# Changing a minibinder for a DUF429 domain-containing protein

The target is a DUF429 domain-containing protein with this sequence: MVHGKPFIVVGLDLAGSPRRPTGLCVLRGLKAQPQVVFTDEEILGWIQQTKPDLVPIDAPLSLPKGRKTIQDRTGEHFRDCDLALRRRGIRFFPITLGPMRLLTERGLNLKEQIEAMGYRVVECYPGAAQDIWKLPRQHHDRPGLLAGLQKYGVRGLAEPLTGDELDAVTAALVGRWFLLGRGEMLGGEHGILVPRGRR

The starting minibinder is: SSSEEEDELWERMIDLMLQLDDLFEERADSKDPDKKNKLSKKISNLLEKIYKLFEKAGLSKSDFEDFVERWADYDPEPFKKFMKKI

Structure prediction before any mutation:
Amino acid sequence: MVHGKPFIVVGLDLAGSPRRPTGLCVLRGLKAQPQVVFTDEEILGWIQQTKPDLVPIDAPLSLPKGRKTIQDRTGEHFRDCDLALRRRGIRFFPITLGPMRLLTERGLNLKEQIEAMGYRVVECYPGAAQDIWKLPRQHHDRPGLLAGLQKYGVRGLAEPLTGDELDAVTAALVGRWFLLGRGEMLGGEHGILVPRGRR
Amino acid sequence: SSSEEEDELWERMIDLMLQLDDLFEERADSKDPDKKNKLSKKISNLLEKIYKLFEKAGLSKSDFEDFVERWADYDPEPFKKFMKKI
């Protein structure tokens, strides 16, 4: 707890475009308020309103070595955190793929704005957390993911809920674990936040 | 085991996606219509391979459409042609 109050975490399952749904979860302690948003203005509005202790974002928030911008065509394809995921057998997409560049650009821009507001941002990969917790990924078994998150103590998960919302809840829960000393950063300070084991 | 088979499937898919990205870059840089046409055929063939790996991984056509739609903002023509086929 911070200052005698439960942690507040805003988890994001960021889409590469405001035309597509973004999952957003306000997690107050273990009480979740999931929703779908679209624009950066909506995202920033929720962050300003809730004043979170941490903002885990499902988007790349760093570049591979040898790249100065997301548009660079030379340099490595994998970041140190990506290689750490690979060593653990956790599936991920290289961030240099064309579709991932749009997501990375949006993520870096949001990170800059959120940090300018005075809030802490970390990169999160909900799929990695789900693999580590042995929960199904949303596309494989959305009801099983929901039940697993409830078993981990999350409350406020009333249907209907989309897969995007459940991934945002996952990101927020991993953020809470980090604040409780139960998370780790793969690939150094600017890496990917994952839970430290299953319990 | 199925876990090892799934890891190999994923590594194969990533390899094909990196090759796909290279082909899109080369096509975008080319001014030669004949070369562009050859690259479009290579892209179509590679998209087919990736789609079959999506199916083997238990992913739906909708999952594949979501993935390639993001690529369409990058270079739409070969995607449009392939998506009409499937």

Every structure described here, and every rise, fall or tie in binding, is a computational estimate rather than a measurement.

## D73->I

Does D73->I push the binder's affinity up or down? Neither way, the prediction suggests.

In the binder's third helix, D73 forms a salt bridge with target R19 and rests against target L102. Isoleucine gives up the charge and only grazes the target's R20 and L102, so that bridge seems dispensable in this setting. The starting design remains the parent, meaning the best design so far, on which each variant is built.

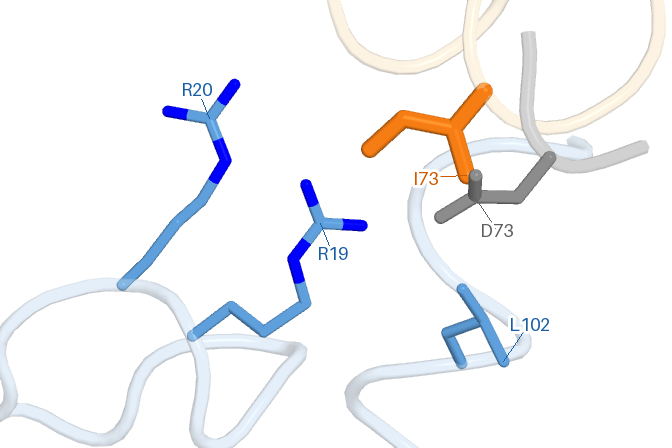
D73->I beside target R19, R20 and L102, with the old side chain in gray, the new one in orange and target residues in blue. In every panel, a dashed line is a polar contact in that particular model; the text follows the consensus of the predictions, so the two can differ.

## M17->V and S62->A

What happens to binding when M17->V and S62->A go in together? Predicted binding increases.

On the first helix, the smaller valine keeps methionine's contacts with target F93 and L97, and nearby binder M13 now reaches F93 too. On the third helix, S62 has no lasting partner, while alanine brushes target H139. Elsewhere, binder D21 and D22 gain salt bridges to target R73, and binder R70 eases off target P99. Neither change can take the credit alone, and both pass into the new parent.

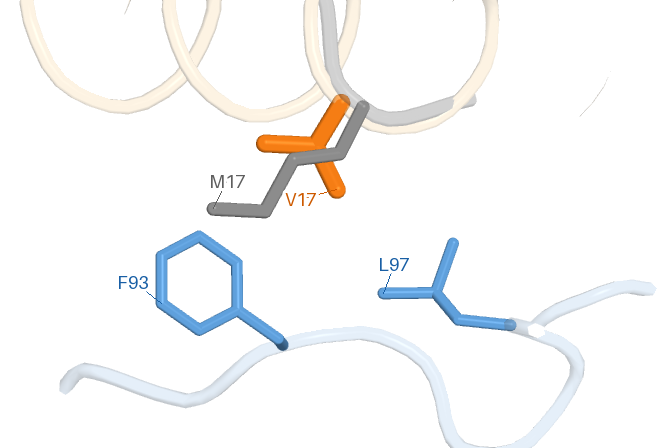
M17->V with target F93 and L97.

## R70->M

Is the R70->M variant better, worse or the same as the parent at binding the target? Better, by prediction.

R70, on the binder's third helix, hardly reaches target P99. Methionine settles against the target's F93, P99 and M100, a nonpolar patch that probably suits a flexible, uncharged side chain better than arginine. Binder I14 also picks up target F78, and the salt bridges to target R73 move from binder D21 and D22 to E25 and D29. M70 is kept.

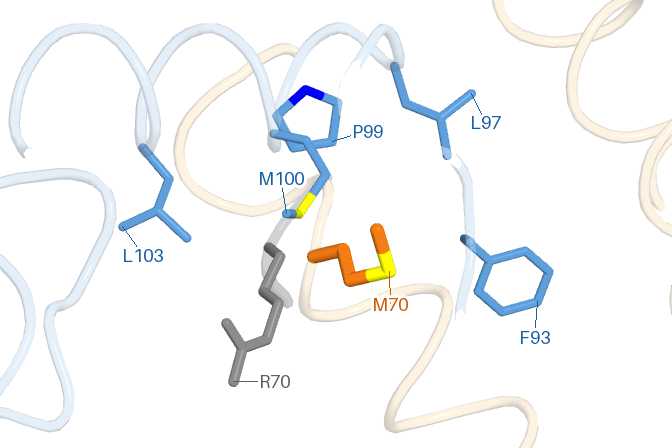
R70->M among target F93, L97, P99, M100 and L103.

## L18->F

Does the L18->F variant outperform the parent at binding? No, it is predicted to underperform.

Leucine at this first-helix position lies against target H77 and P94. Phenylalanine keeps those contacts and adds target L97, but binder I14 loses target F78, and binder D21 and Y74 lose their polar links to target R101. The larger ring may be making room for itself at the expense of the surrounding interface. The parent keeps L18.

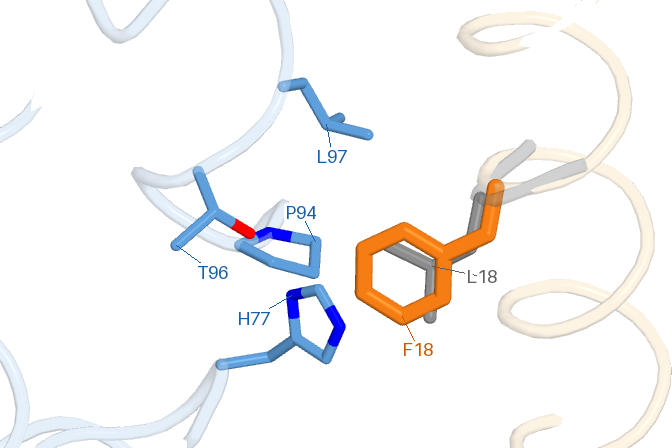
L18->F with target H77, P94, T96 and L97.

## E11->D

Does E11->D strengthen the binder's hold on the target? No, modelled binding stays roughly where it is.

E11, on the binder's first helix, forms a salt bridge with target R86, and so does the shorter aspartate. Target R73 swaps its acidic partners back to binder D21 and D22, and binder M70 slips off target P99. Either length of acid appears able to serve R86. With nothing gained, E11 stays.

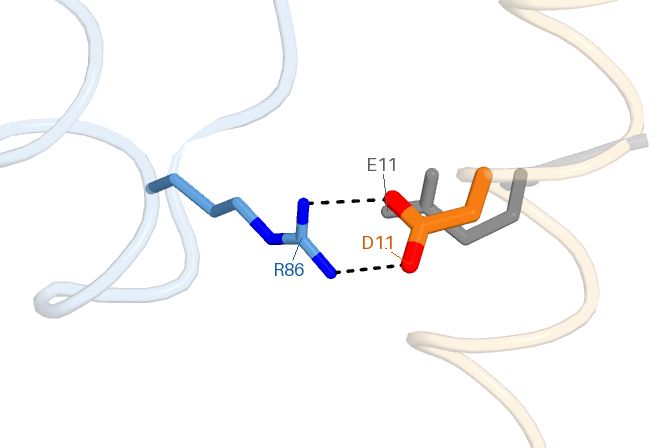
E11->D next to target R86.

## W71->Y

Is W71->Y likely to reinforce the interaction? No, it is predicted to undermine it severely.

In the parent, this third-helix tryptophan lies against target P99, a common pairing of an aromatic face with a proline ring. The tyrosine variant cannot be placed reliably on the target, so there are no new contacts to interpret. Perhaps the broad indole provides a fit that a smaller, hydroxyl-bearing ring cannot. W71 is retained.

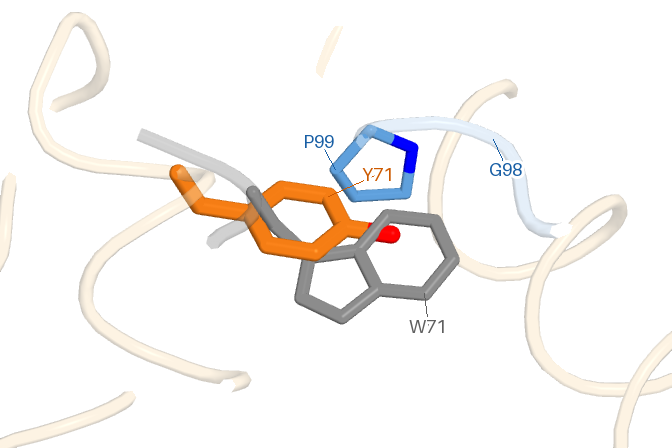
W71->Y with target G98 and P99.

## S60->D

Which way does S60->D move the binder's affinity? Up, according to the prediction.

S60 sits in the binder loop leading into the third helix and has no consistent contact with the target. Aspartate forms a hydrogen bond to target H140, a natural match between a carboxylate and a histidine. Binder Y74 loses its hydrogen bond to target R101, but engaging the loop seems to outweigh that. D60 joins the parent.

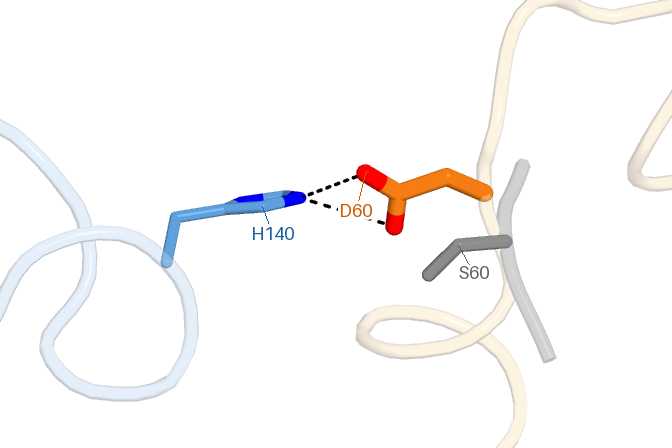
S60->D beside target H140.

## D63->N

Suppose the binder takes on D63->N: what happens to binding? Computed binding decreases sharply.

D63, early in the binder's third helix, hydrogen-bonds to target H139 and H140. Asparagine is nearly the same size but neutral, and it makes no stable contact. Binder D60 also lets go of H140, and a new bond from binder D66 to H139 does not rescue the variant. The histidines seem to favor a carboxylate here, and D63 stays.

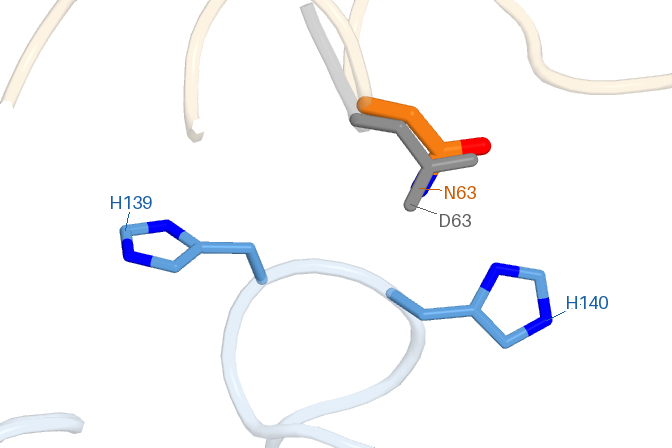
D63->N with target H139 and H140.

## M70->Y

Is M70->Y better than the parent, worse or the same? Its predicted binding is worse.

In the current parent, binder M70 touches target P99 and M100, whereas tyrosine holds only P99. A rigid ring with a polar tip probably follows this surface less well than a flexible nonpolar chain, which also fits methionine's earlier advantage over arginine. The change is dropped.

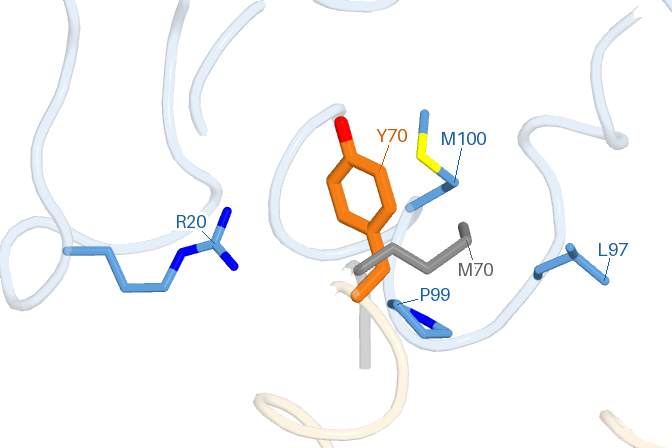
M70->Y among target R20, L97, P99 and M100.

## V17->L and W71->V

Does a variant with both V17->L and W71->V outperform the parent? No, it falls short in predicted binding.

Leucine at binder position 17 meets the same target residues as valine, F93 and L97. Binder W71 rests on target L97 and P99, but valine there only skims L97. The binder's M13 and F54 also lose target F93, and its I14 loses target F78. Removing tryptophan is a plausible cause, given W71->Y, but this variant cannot separate the two changes. Neither is kept.

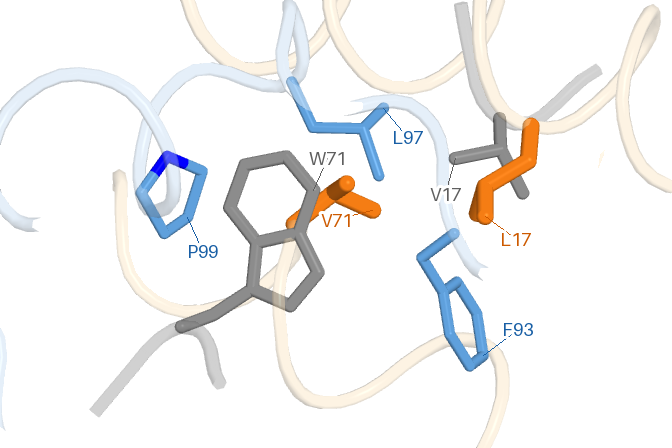
V17->L and W71->V with target F93, L97 and P99.

## D66->Y

Does D66->Y tighten the binder's grip? No, binding is expected to stay about the same.

Both aspartate and tyrosine at this third-helix position lean on target H139. Binder E25 gains packing against target R73, while binder E69 loses its salt bridge to target R20. Since such different side chains fare alike, position 66 looks less demanding than position 63. The parent keeps D66.

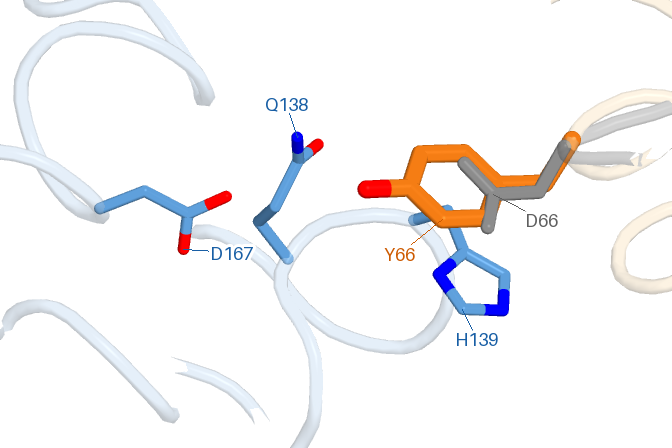
D66->Y near target Q138, H139 and D167.

## D60->E

Is the interaction likely to be reinforced by D60->E? Yes, the prediction says it is.

The local contact does not explain why: aspartate in this binder loop hydrogen-bonds to target H140, while the longer glutamate only brushes it. The benefit may lie farther away, where binder E11 packs against target R86, binder M70 regains target F93, and binder Y74 recovers its hydrogen bond to target R101. E60 is carried forward.

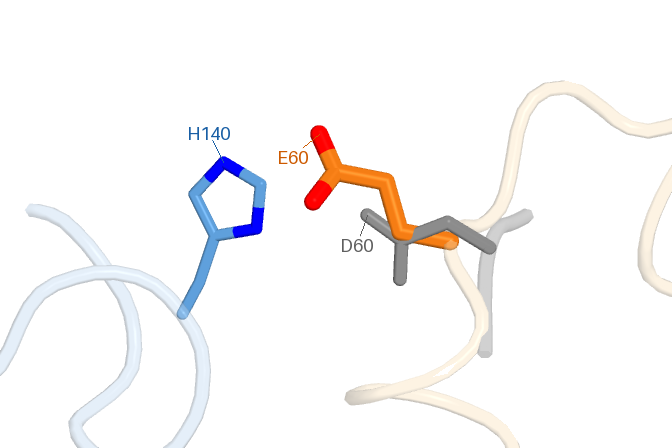
D60->E beside target H140.

## L18->F with E60 in place

On this parent, does L18->F send affinity up or down? Down, by prediction, as it does on the earlier one.

Binder L18 contacts target H77 and P94, and phenylalanine extends that reach to target F78 and L97. Yet binder E11 loses its packing against target R86, and binder D73 its hydrogen bond to target S17. In both backgrounds the ring gains contacts locally while others disappear, suggesting that its bulk disturbs the overall fit. L18 stays.

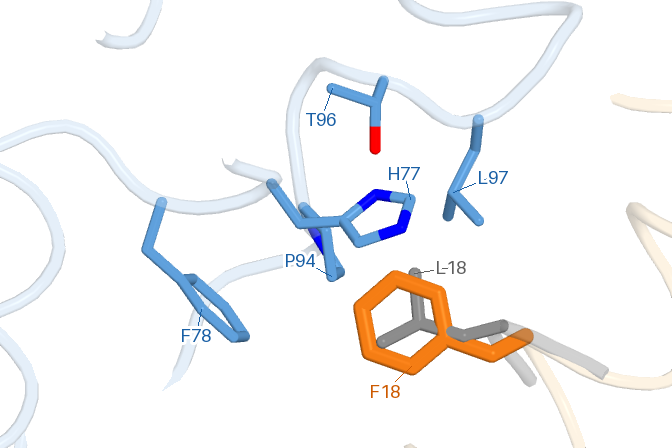
L18->F among target H77, F78, P94, T96 and L97.

## E60->H

What happens to binding with E60->H? Predicted binding decreases.

Histidine in the binder loop sits against target H140 more fully than glutamate does. However, binder F54 parts from target F93, and binder D73 from target S17. With aspartate ahead of serine and glutamate ahead of histidine, negative charge may matter more here than close contact. The parent retains E60.

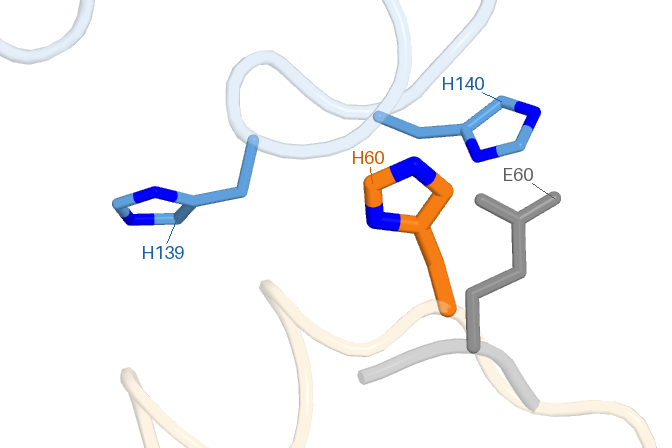
E60->H with target H139 and H140.

## D73->F

Does D73->F bind better than the parent, worse or the same? Far worse, in the prediction.

Binder D73 now hydrogen-bonds to target S17 and lies along target R20, forming a salt bridge with it. Phenylalanine keeps only the packing against R20, and binder M70 also loses target F93. Since D73->I makes little difference in the starting design, an acid is not always required. It may matter more with its present partners, or the ring may be harder to accommodate than isoleucine. D73 stays.

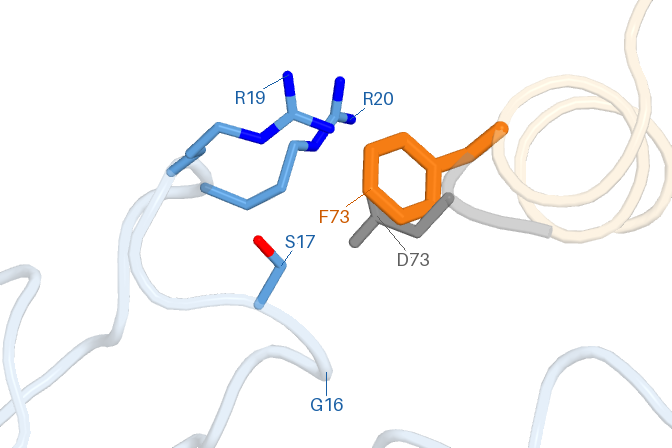
D73->F near target G16, S17, R19 and R20.

## D63->S

Can the D63->S variant outperform the parent? No, its computed binding is weaker.

Binder D63 hydrogen-bonds to target H139, which the short, neutral serine scarcely reaches. Binder E60 gains a bond to target H140, but farther along the third helix, E69 and D73 lose polar links to target R20 and S17, respectively. As with asparagine, the result points to a preference for the carboxylate. The change is discarded.

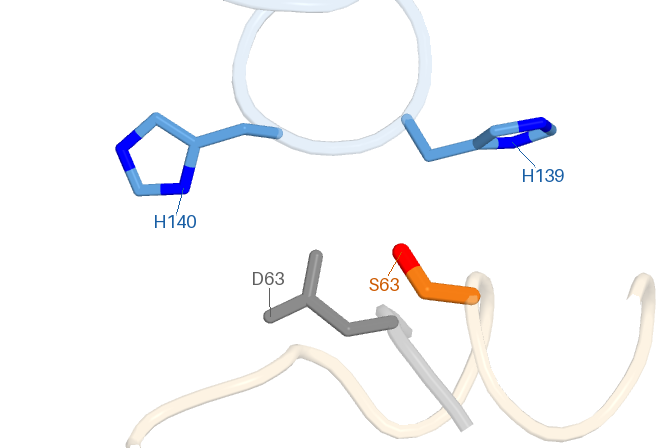
D63->S beside target H139 and H140.

## D7->T

Does D7->T strengthen the binder's hold? No, predicted binding gets much weaker.

D7, near the start of the binder's first helix, forms a salt bridge with target R91. Threonine has no charge to offer and finds no regular partner, and binder D73 also stops packing against target R20. The bridge plausibly anchors this end of the helix, though threonine's modest helix propensity could contribute too. D7 is retained.

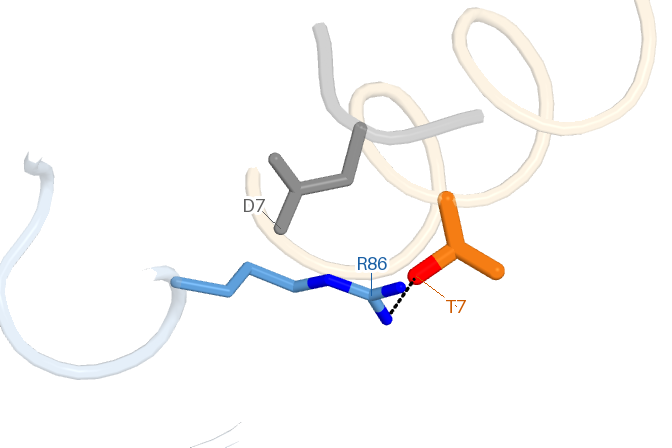
D7->T with target R86, shown with the old binder laid onto the new pose.

## The best design and what this target wants

The best design carries M17->V, S62->A, R70->M and S60->E, the last reached by way of aspartate. It is predicted to bind far better than the starting design, and its interface is modelled with confidence.

Its sequence is: SSSEEEDELWERMIDLVLQLDDLFEERADSKDPDKKNKLSKKISNLLEKIYKLFEKAGLEKADFEDFVEMWADYDPEPFKKFMKKI

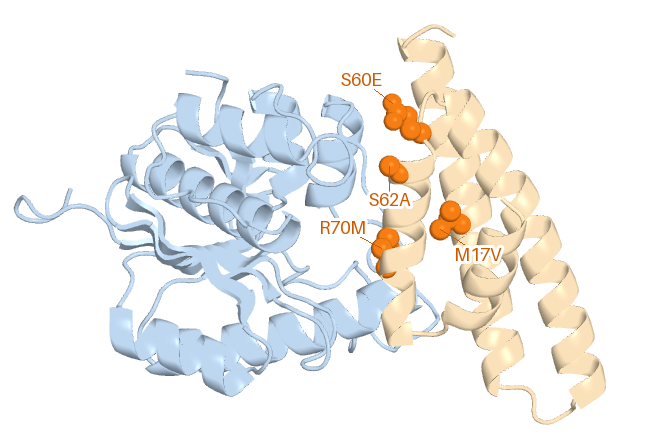
The final complex, with the target in pale blue, the binder in pale orange and side chains that differ from the start as orange spheres.

The predictions favor a nonpolar center fitted to the target's stretch from F93 to M100. Binder W10, M13, I14, F54, F67 and M70 gather around target F93, while binder V17 meets target L97. Shape seems to count for more than bulk. The preferred binder residues are leucine at 18 against target H77 and P94, flexible methionine at 70 across target P99 and M100, and tryptophan at 71 on P99.

Around that center, the predictions favor acids facing the target's arginines and histidines. The clearest cases are binder D7 opposite target R91, binder D63 opposite target H139, and glutamate at binder position 60 near target H140. In the final setting, binder D73 is also well placed by target S17 and R20. Binder D21, E25 and D29 form further bridges around target R73 and R101, though no variant tests them directly. Binder position 11 accepts either acid, and position 66 tolerates tyrosine.

The binder changes to avoid, by these predictions, are removing the charge at 7, 60 or 63, shrinking W71, and placing phenylalanine at 18 or 73 or tyrosine at 70. A side chain that touches more of the target can still lower predicted affinity, so each change is best judged across the whole interface.